Binder designs for a Polaribacter SPOR domain-containing protein

The target is a SPOR domain-containing protein from Polaribacter: MKNFLFLIFMSFFFINTNSLSAQENENYLKVIAKSLPEQYLKSNSELFYTIQIGAFKNENKILDSVDNIVKTKENNLTKYRLGEFSTYEEAVEYKKMLLSVCNDAFIVPIKNGERIHIREALKLSAIL

The starting minibinder is: MEEELEELGFGREAEEEMLQMLRGGYGLDEAEFAVHDMSLDELKYFYEKLLKEYEKTKDENIKAKLKIIKRAYNKKLNQ

Backbone model:
Amino acid sequence: MKNFLFLIFMSFFFINTNSLSAQENENYLKVIAKSLPEQYLKSNSELFYTIQIGAFKNENKILDSVDNIVKTKENNLTKYRLGEFSTYEEAVEYKKMLLSVCNDAFIVPIKNGERIHIREALKLSAIL
Amino acid sequence: MEEELEELGFGREAEEEMLQMLRGGYGLDEAEFAVHDMSLDELKYFYEKLLKEYEKTKDENIKAKLKIIKRAYNKKLNQ
């Protein structure tokens, strides 16, 4: 019994030493999304930043089940986004965690409910 | 390259996000959105950056996005 529990513990260490399986990436994504602080679930600002982690022709069952996920339709794609950050810097810090499981995640600025370019958003943020 | 970027009026943060948006595998609409507001100089800059990545990776998604940037450049050149 003790040797069996030790072997299970050792196999968990092995998972941490190499690239993660698809199932482990799903689990990390769910943990990261569930951990999103309440202050970043909804922004009161005219301009906020969200992080896009996926876009698909059809809905993605795995991403549909992610806590705090935001779905939107753009150009016949279902796009999946996390968070509403009032500053670019806060969004960058959260994106760093996501890049380990979503390596092409990127920041999408939203002004008054409409997507704008990152260049425009950063210029507006410098004024504010 | 960094000097060209500064002359175009945006910093490394904007460049990095634009490159990630252009490189992403989320479909071609992200590249179409990105190029709509770019100047001729910006289009040339990002084309050259993405071309280097295509040459390293041979990623067909990057190749398709290069075509989008080139088309936008040619369209804006003829305005």

All structures and binding effects here are computed, not measured, and may be mistaken.

What does E13N do to the binder? It scores level with the starting design, which stays. E13 rests against target Y88 and makes a backbone hydrogen bond with it. The asparagine cannot be placed with confidence, so its contacts offer no explanation.

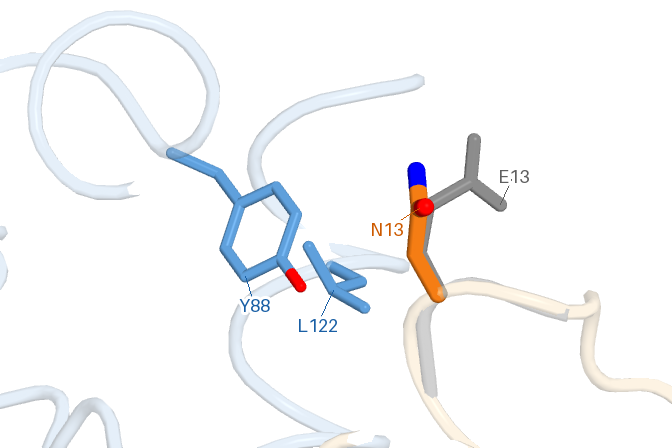
E13N near target Y88 and L122, with the old side chain gray, the new one orange and target residues blue. Only one of the repeated predictions is pictured each time, with dashes for its possible hydrogen bonds; the description keeps to bonds found in a majority of the models.

How does A34K+D37M fare? The pair scores below the starting design and is dropped. Binder A34 grazes target H117, while D37 makes a backbone hydrogen bond with target R119 and lies near the like-charged E120. Neither replacement has a reliable modelled position, and the cost cannot be assigned to either.

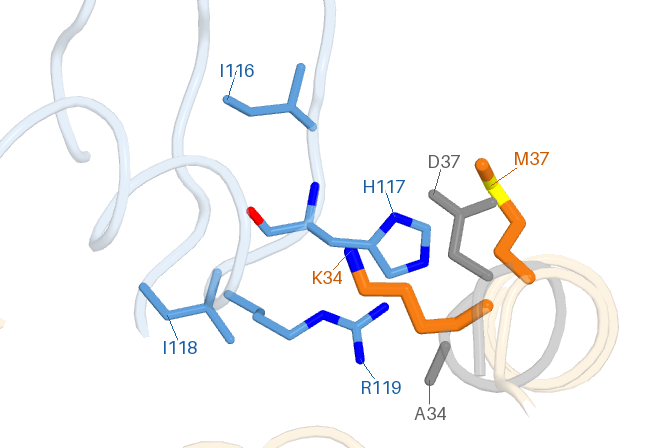
A34K+D37M overlaid on the earlier pose, with target I116, H117, I118 and R119.

What happens with H36S? It scores above the starting design and becomes the best design so far. The histidine has no lasting target contact, and the smaller serine only brushes target H117. Elsewhere, binder Q20 trades its hydrogen bond to target K95 for one to the N103 backbone and settles against F106, so the benefit may be indirect.

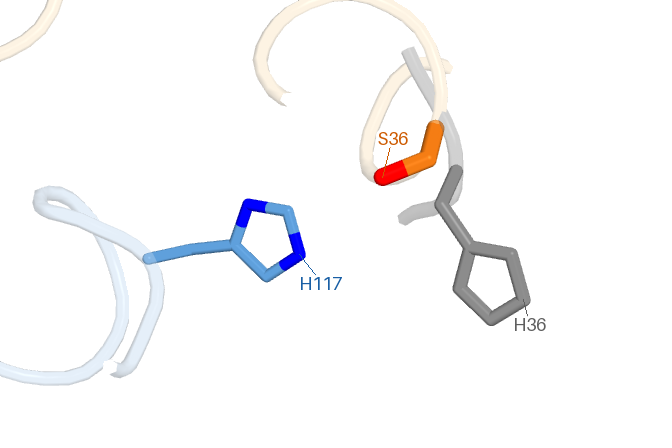
H36S beside target H117.

What comes of F10E? The design scores about even with the best design so far and is not kept. The binder's phenylalanine lies against target R119, whereas the glutamate just skims L122 and A126, and binder M18 loses contact with target I118. An aromatic ring at position 10 appears dispensable.

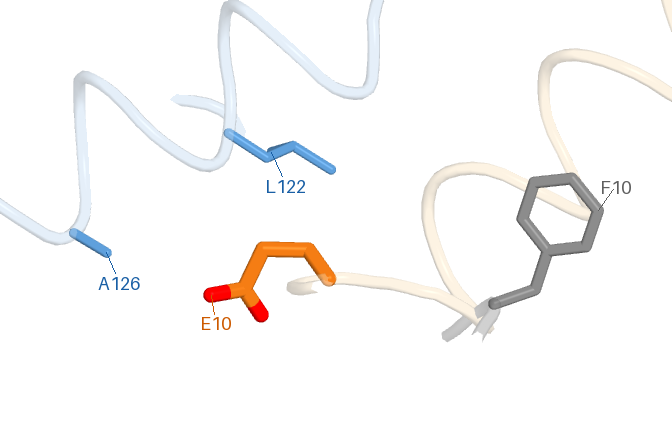
F10E with target L122 and A126, the old binder overlaid on the new pose.

How does E17Q compare? It scores below the best design so far and is set aside. Glutamine preserves the glutamate's hydrogen bonds to target Y88 and the I107 backbone, and its packing against Y88, I107 and I118. Being neutral, it cannot keep the salt bridge to target K95. Binder F10 and Q20 also lose contacts, but the missing charge is the likeliest cause.

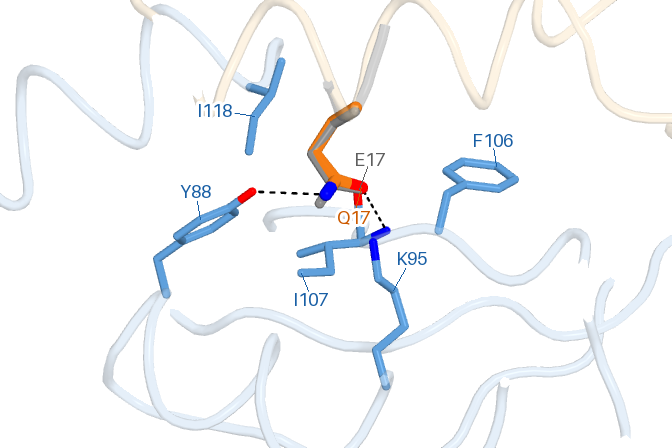
E17Q among target Y88, K95, F106, I107 and I118.

What is the effect of M18Y? This swap scores above the best design so far and is carried forward. Methionine touches target I118 and R119, and tyrosine only I118. A broad, rigid ring may cover that hydrophobic side chain better, though the contacts alone do not explain the gain.

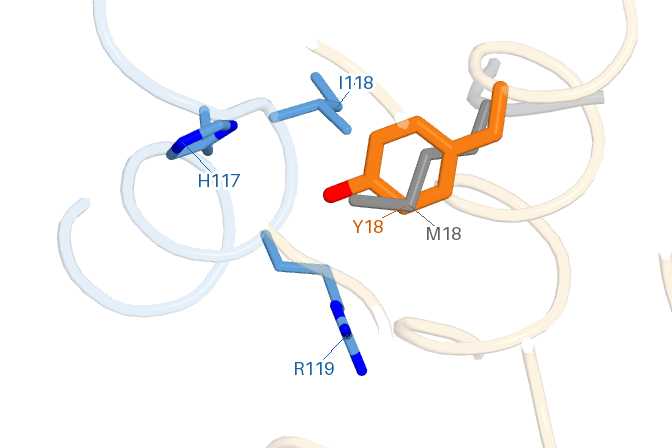
M18Y with target H117, I118 and R119.

What about L28E+L51K? Together they score above the best design so far, and both are kept. Neither position holds a steady target contact before or after. Elsewhere, binder Y18 gains a hydrogen bond to target R119, and binder Y26 adds contact with target Q52 and a hydrogen bond to D104. Replacing leucines with charged residues may subtly adjust the binder's helices, but neither swap can be credited alone.

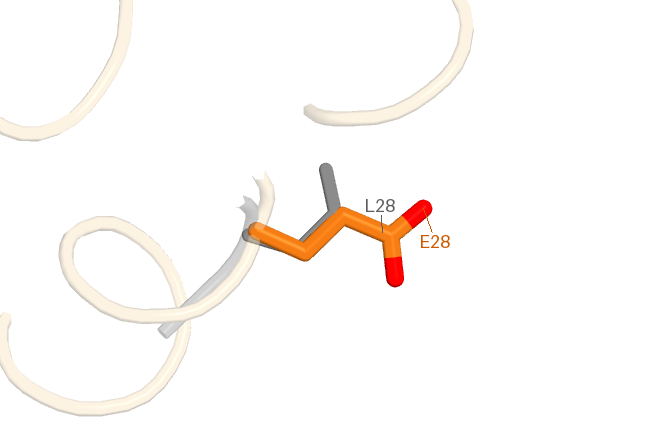
L28E, with no target residue near enough to draw.

Where does A14I+E17Y land? It scores below the best design so far and is discarded. Binder A14 hardly reaches target I118 and L122, while the larger isoleucine meets R119. Tyrosine at 17 retains contact with target I107 and I118 but gives up Y88 and the K95 salt bridge. That echoes E17Q, although A14I may share the cost.

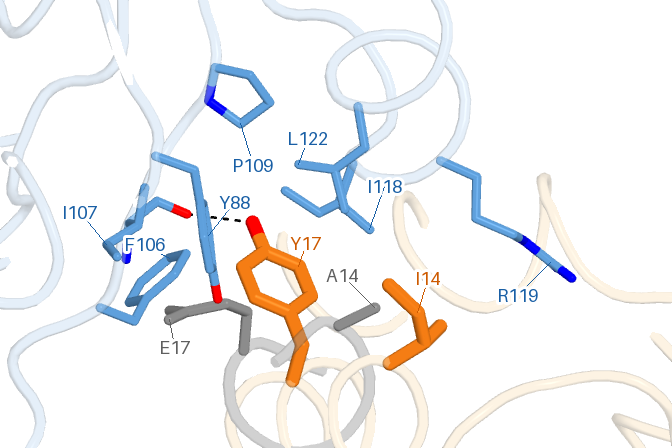
A14I+E17Y with target Y88, F106, I107, P109, I118, R119 and L122.

What does E13W change? It scores on a par with the best design so far, which stays. Like glutamate, tryptophan leans on target Y88 and keeps the backbone hydrogen bond. Its much larger ring finds no additional steady partner.

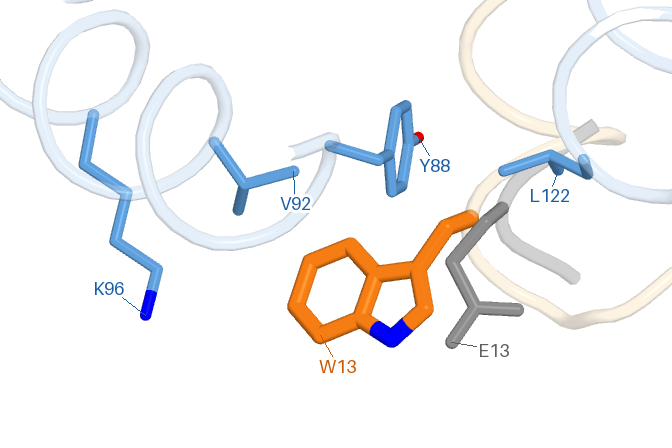
E13W with target Y88, V92, K96 and L122.

How does Y26F+E30M turn out? The design scores far below the best design so far and is dropped. Binder Y26 nestles among target Q52, I53, G54, A55, D104 and F106, hydrogen bonding to the Q52 backbone and to D104. Binder E30 hydrogen bonds to Q52 and forms salt bridges with target K79 and R115. Neither new residue can be placed reliably. Removing both hydroxyl and carboxylate plausibly undoes this polar network, in unknown shares.

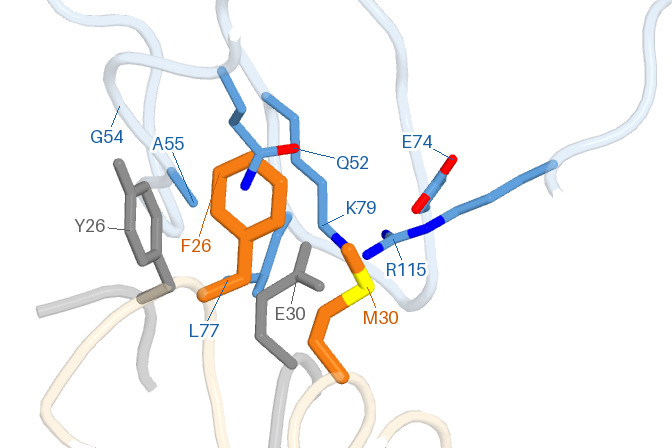
Y26F+E30M overlaid on the earlier pose, with target Q52, G54, A55, E74, L77, K79 and R115.

What follows from G24R? It scores below the best design so far and is not adopted. The binder's loop glycine sits just within reach of target D104, yet arginine forms no lasting contact despite its opposite charge. Binder Y18 and Q20 lose hydrogen bonds to target R119 and the N103 backbone. The loop may need a backbone shape that glycine adopts most easily.

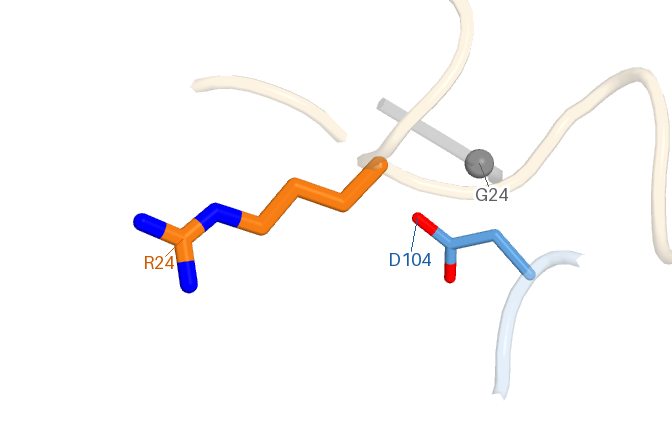
G24R near target D104.

What happens with E16N+G24D? This pair scores far below the best design so far, and neither swap is kept. Binder position 16 loses its faint touch on target K95, and position 24 now grazes F106 instead of D104. The binder shifts, breaking hydrogen bonds from its Y18 to target R119 and its Y26 to the Q52 backbone. Losing the glycine is a plausible cause, though E16N may contribute.

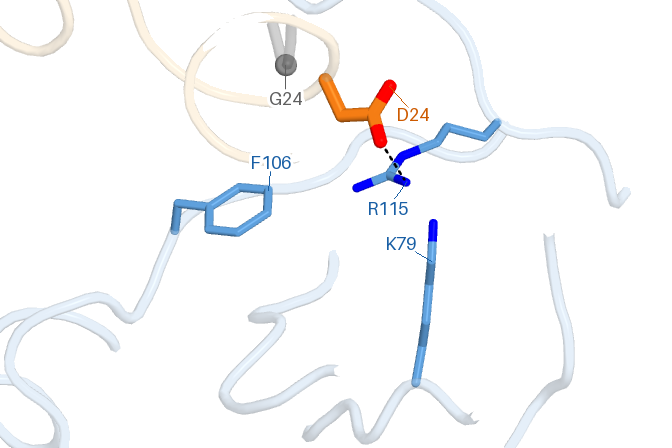
G24D with target K79, F106 and R115, the old binder overlaid on the new pose.

How does E30Q do? It scores below the best design so far and is left behind. Glutamine still lies against target F106 and hydrogen bonds to R115, but the salt bridges to K79 and R115 disappear, as does the hydrogen bond to Q52. Pairing with two positive residues seems to outweigh any repulsion from the target's nearby E74.

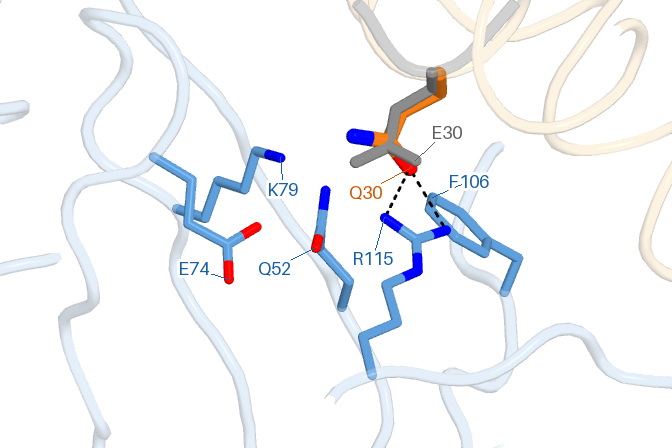
E30Q among target Q52, E74, K79, F106 and R115.

What is the result of E17I+G24Y? The combination scores far below the best design so far and is dropped. Isoleucine keeps contact with target Y88 and I118 but has none of the glutamate's hydrogen bonds or its salt bridge. Tyrosine at 24 finds no stable partner, and neighbouring binder G25 and Y26 each lose a hydrogen bond to target D104. Both swaps probably contribute, given the earlier single swaps at these positions.

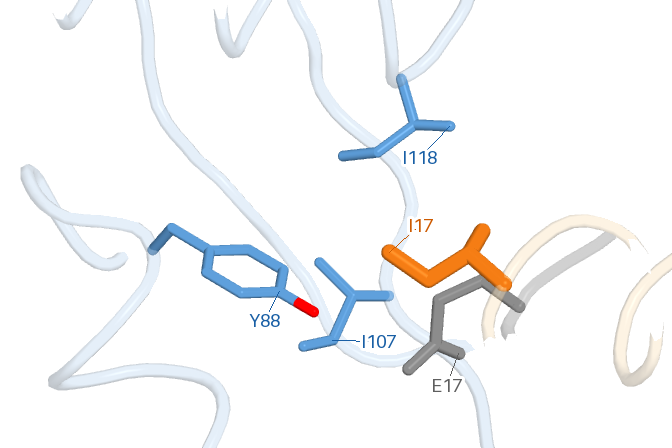
E17I with target Y88, I107 and I118, the old binder overlaid on the new pose.

What does E13K bring? It scores roughly level with the best design so far and is not taken up. Lysine keeps the contacts with target Y88, reaches L122 and adds a salt bridge to E89, while binder F10 gains contact with target K123. The added bridge may be too exposed to water to count for much.

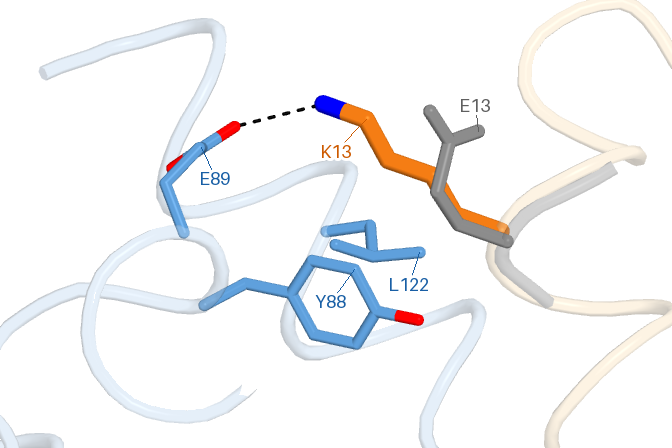
E13K with target Y88, E89 and L122.

How does Y18M+D29E compare? It scores far below the best design so far and is discarded. Methionine still touches target I118 but lacks the tyrosine's hydrogen bond to R119. Glutamate at 29 stays against target N75 and L77, yet loses the aspartate's hydrogen bond to N75 and salt bridge to K79. The charge is unchanged, so the extra length may misplace it. Undoing M18Y probably costs something too.

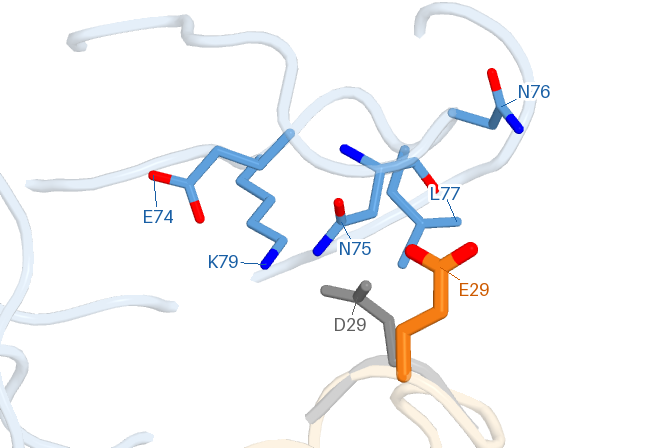
D29E with target E74, N75, N76, L77 and K79.

And E13L+D29E? The design scores below the best design so far, which again stays. Leucine rests on target Y88 without the backbone hydrogen bond, and binder E29 again misses the polar links to target N75 and K79. Since other swaps at 13 are neutral, D29E is the likelier cause, although it is never tested alone.

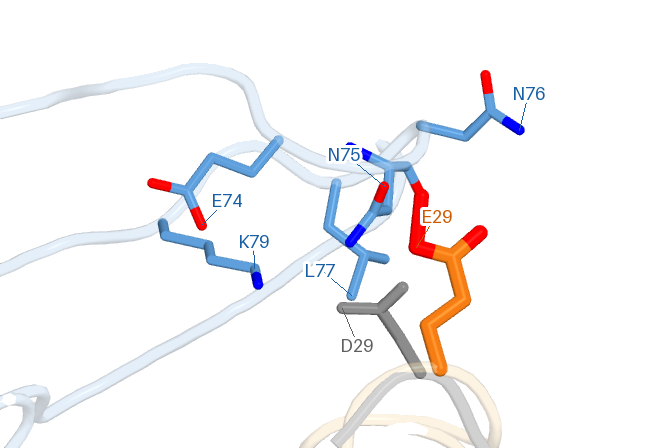
D29E beside target E74, N75, N76, L77 and K79.

What comes of Y18I+D37Y? These swaps score far below the best design so far and are not kept. Isoleucine touches target H117 and I118 but cannot hydrogen bond to R119. Binder D37 by now forms a salt bridge with R119, and tyrosine forfeits it while staying against H117. Losing two polar links to one arginine may explain the drop, though binder Y26 also loses a hydrogen bond to target D104.

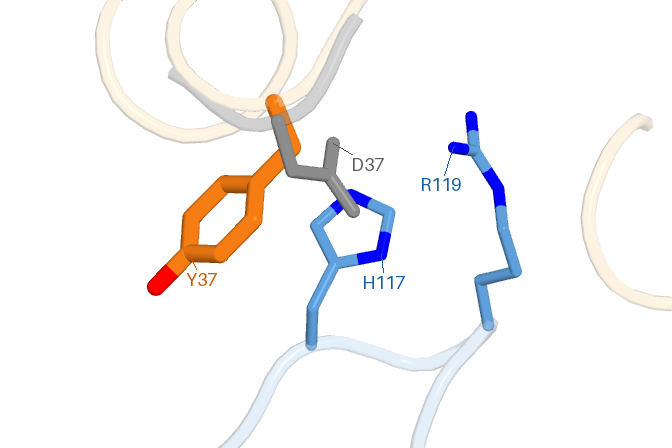
D37Y with target H117 and R119.

Where does E16D+S39D land? It scores above the best design so far, and both swaps are kept. Binder E16 only brushes target K95, and neither D16 nor either residue at 39 holds a steady target contact. Binder Y18 and S36 even lose hydrogen bonds to target R119 and H117, so the contacts do not account for the gain.

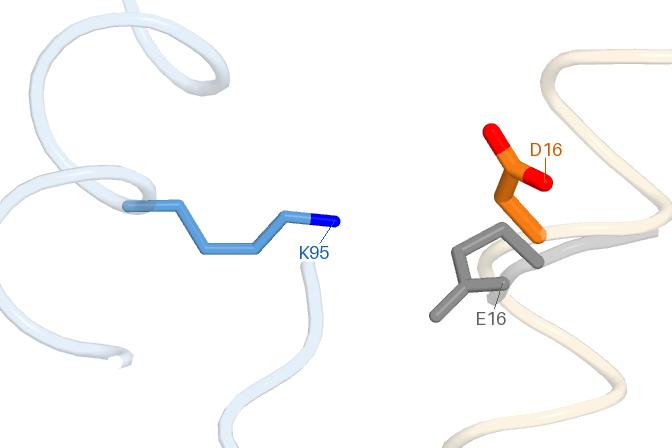
E16D near target K95.

Which design is best overall? The one carrying E16D+M18Y+L28E+H36S+S39D+L51K scores far above the starting design, with a confidently predicted interface.

Its sequence is: MEEELEELGFGREAEDEYLQMLRGGYGEDEAEFAVSDMDLDELKYFYEKLKKEYEKTKDENIKAKLKIIKRAYNKKLNQ

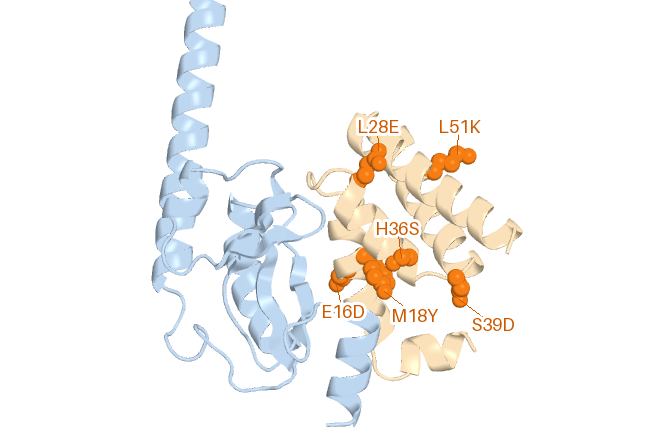
The final complex, with the target pale blue, the binder pale orange and side chains that differ from the start as orange spheres.

What does this target want from a binder? The predictions favor acidic side chains facing its positive residues: binder E17 at K95, E30 at K79 and R115, and, with less direct evidence, the short D29 at K79 and D37 at R119. They favor tyrosine over methionine at binder position 18, against target I118, and a loop holding G24 and Y26, whose ring and hydroxyl fit between target Q52 and D104. Binder Q20, M21, F33 and E42 also contact the target but are never varied.

Binder positions 10 and 13 tolerate the swaps tried singly, and most of the retained swaps lie at or beyond the interface's edge, so added contacts are no guarantee of better predicted binding. The predictions argue against neutralizing E17 or E30, replacing G24 and, more tentatively, lengthening D29 or removing the charge of D37 or the hydroxyl of Y26.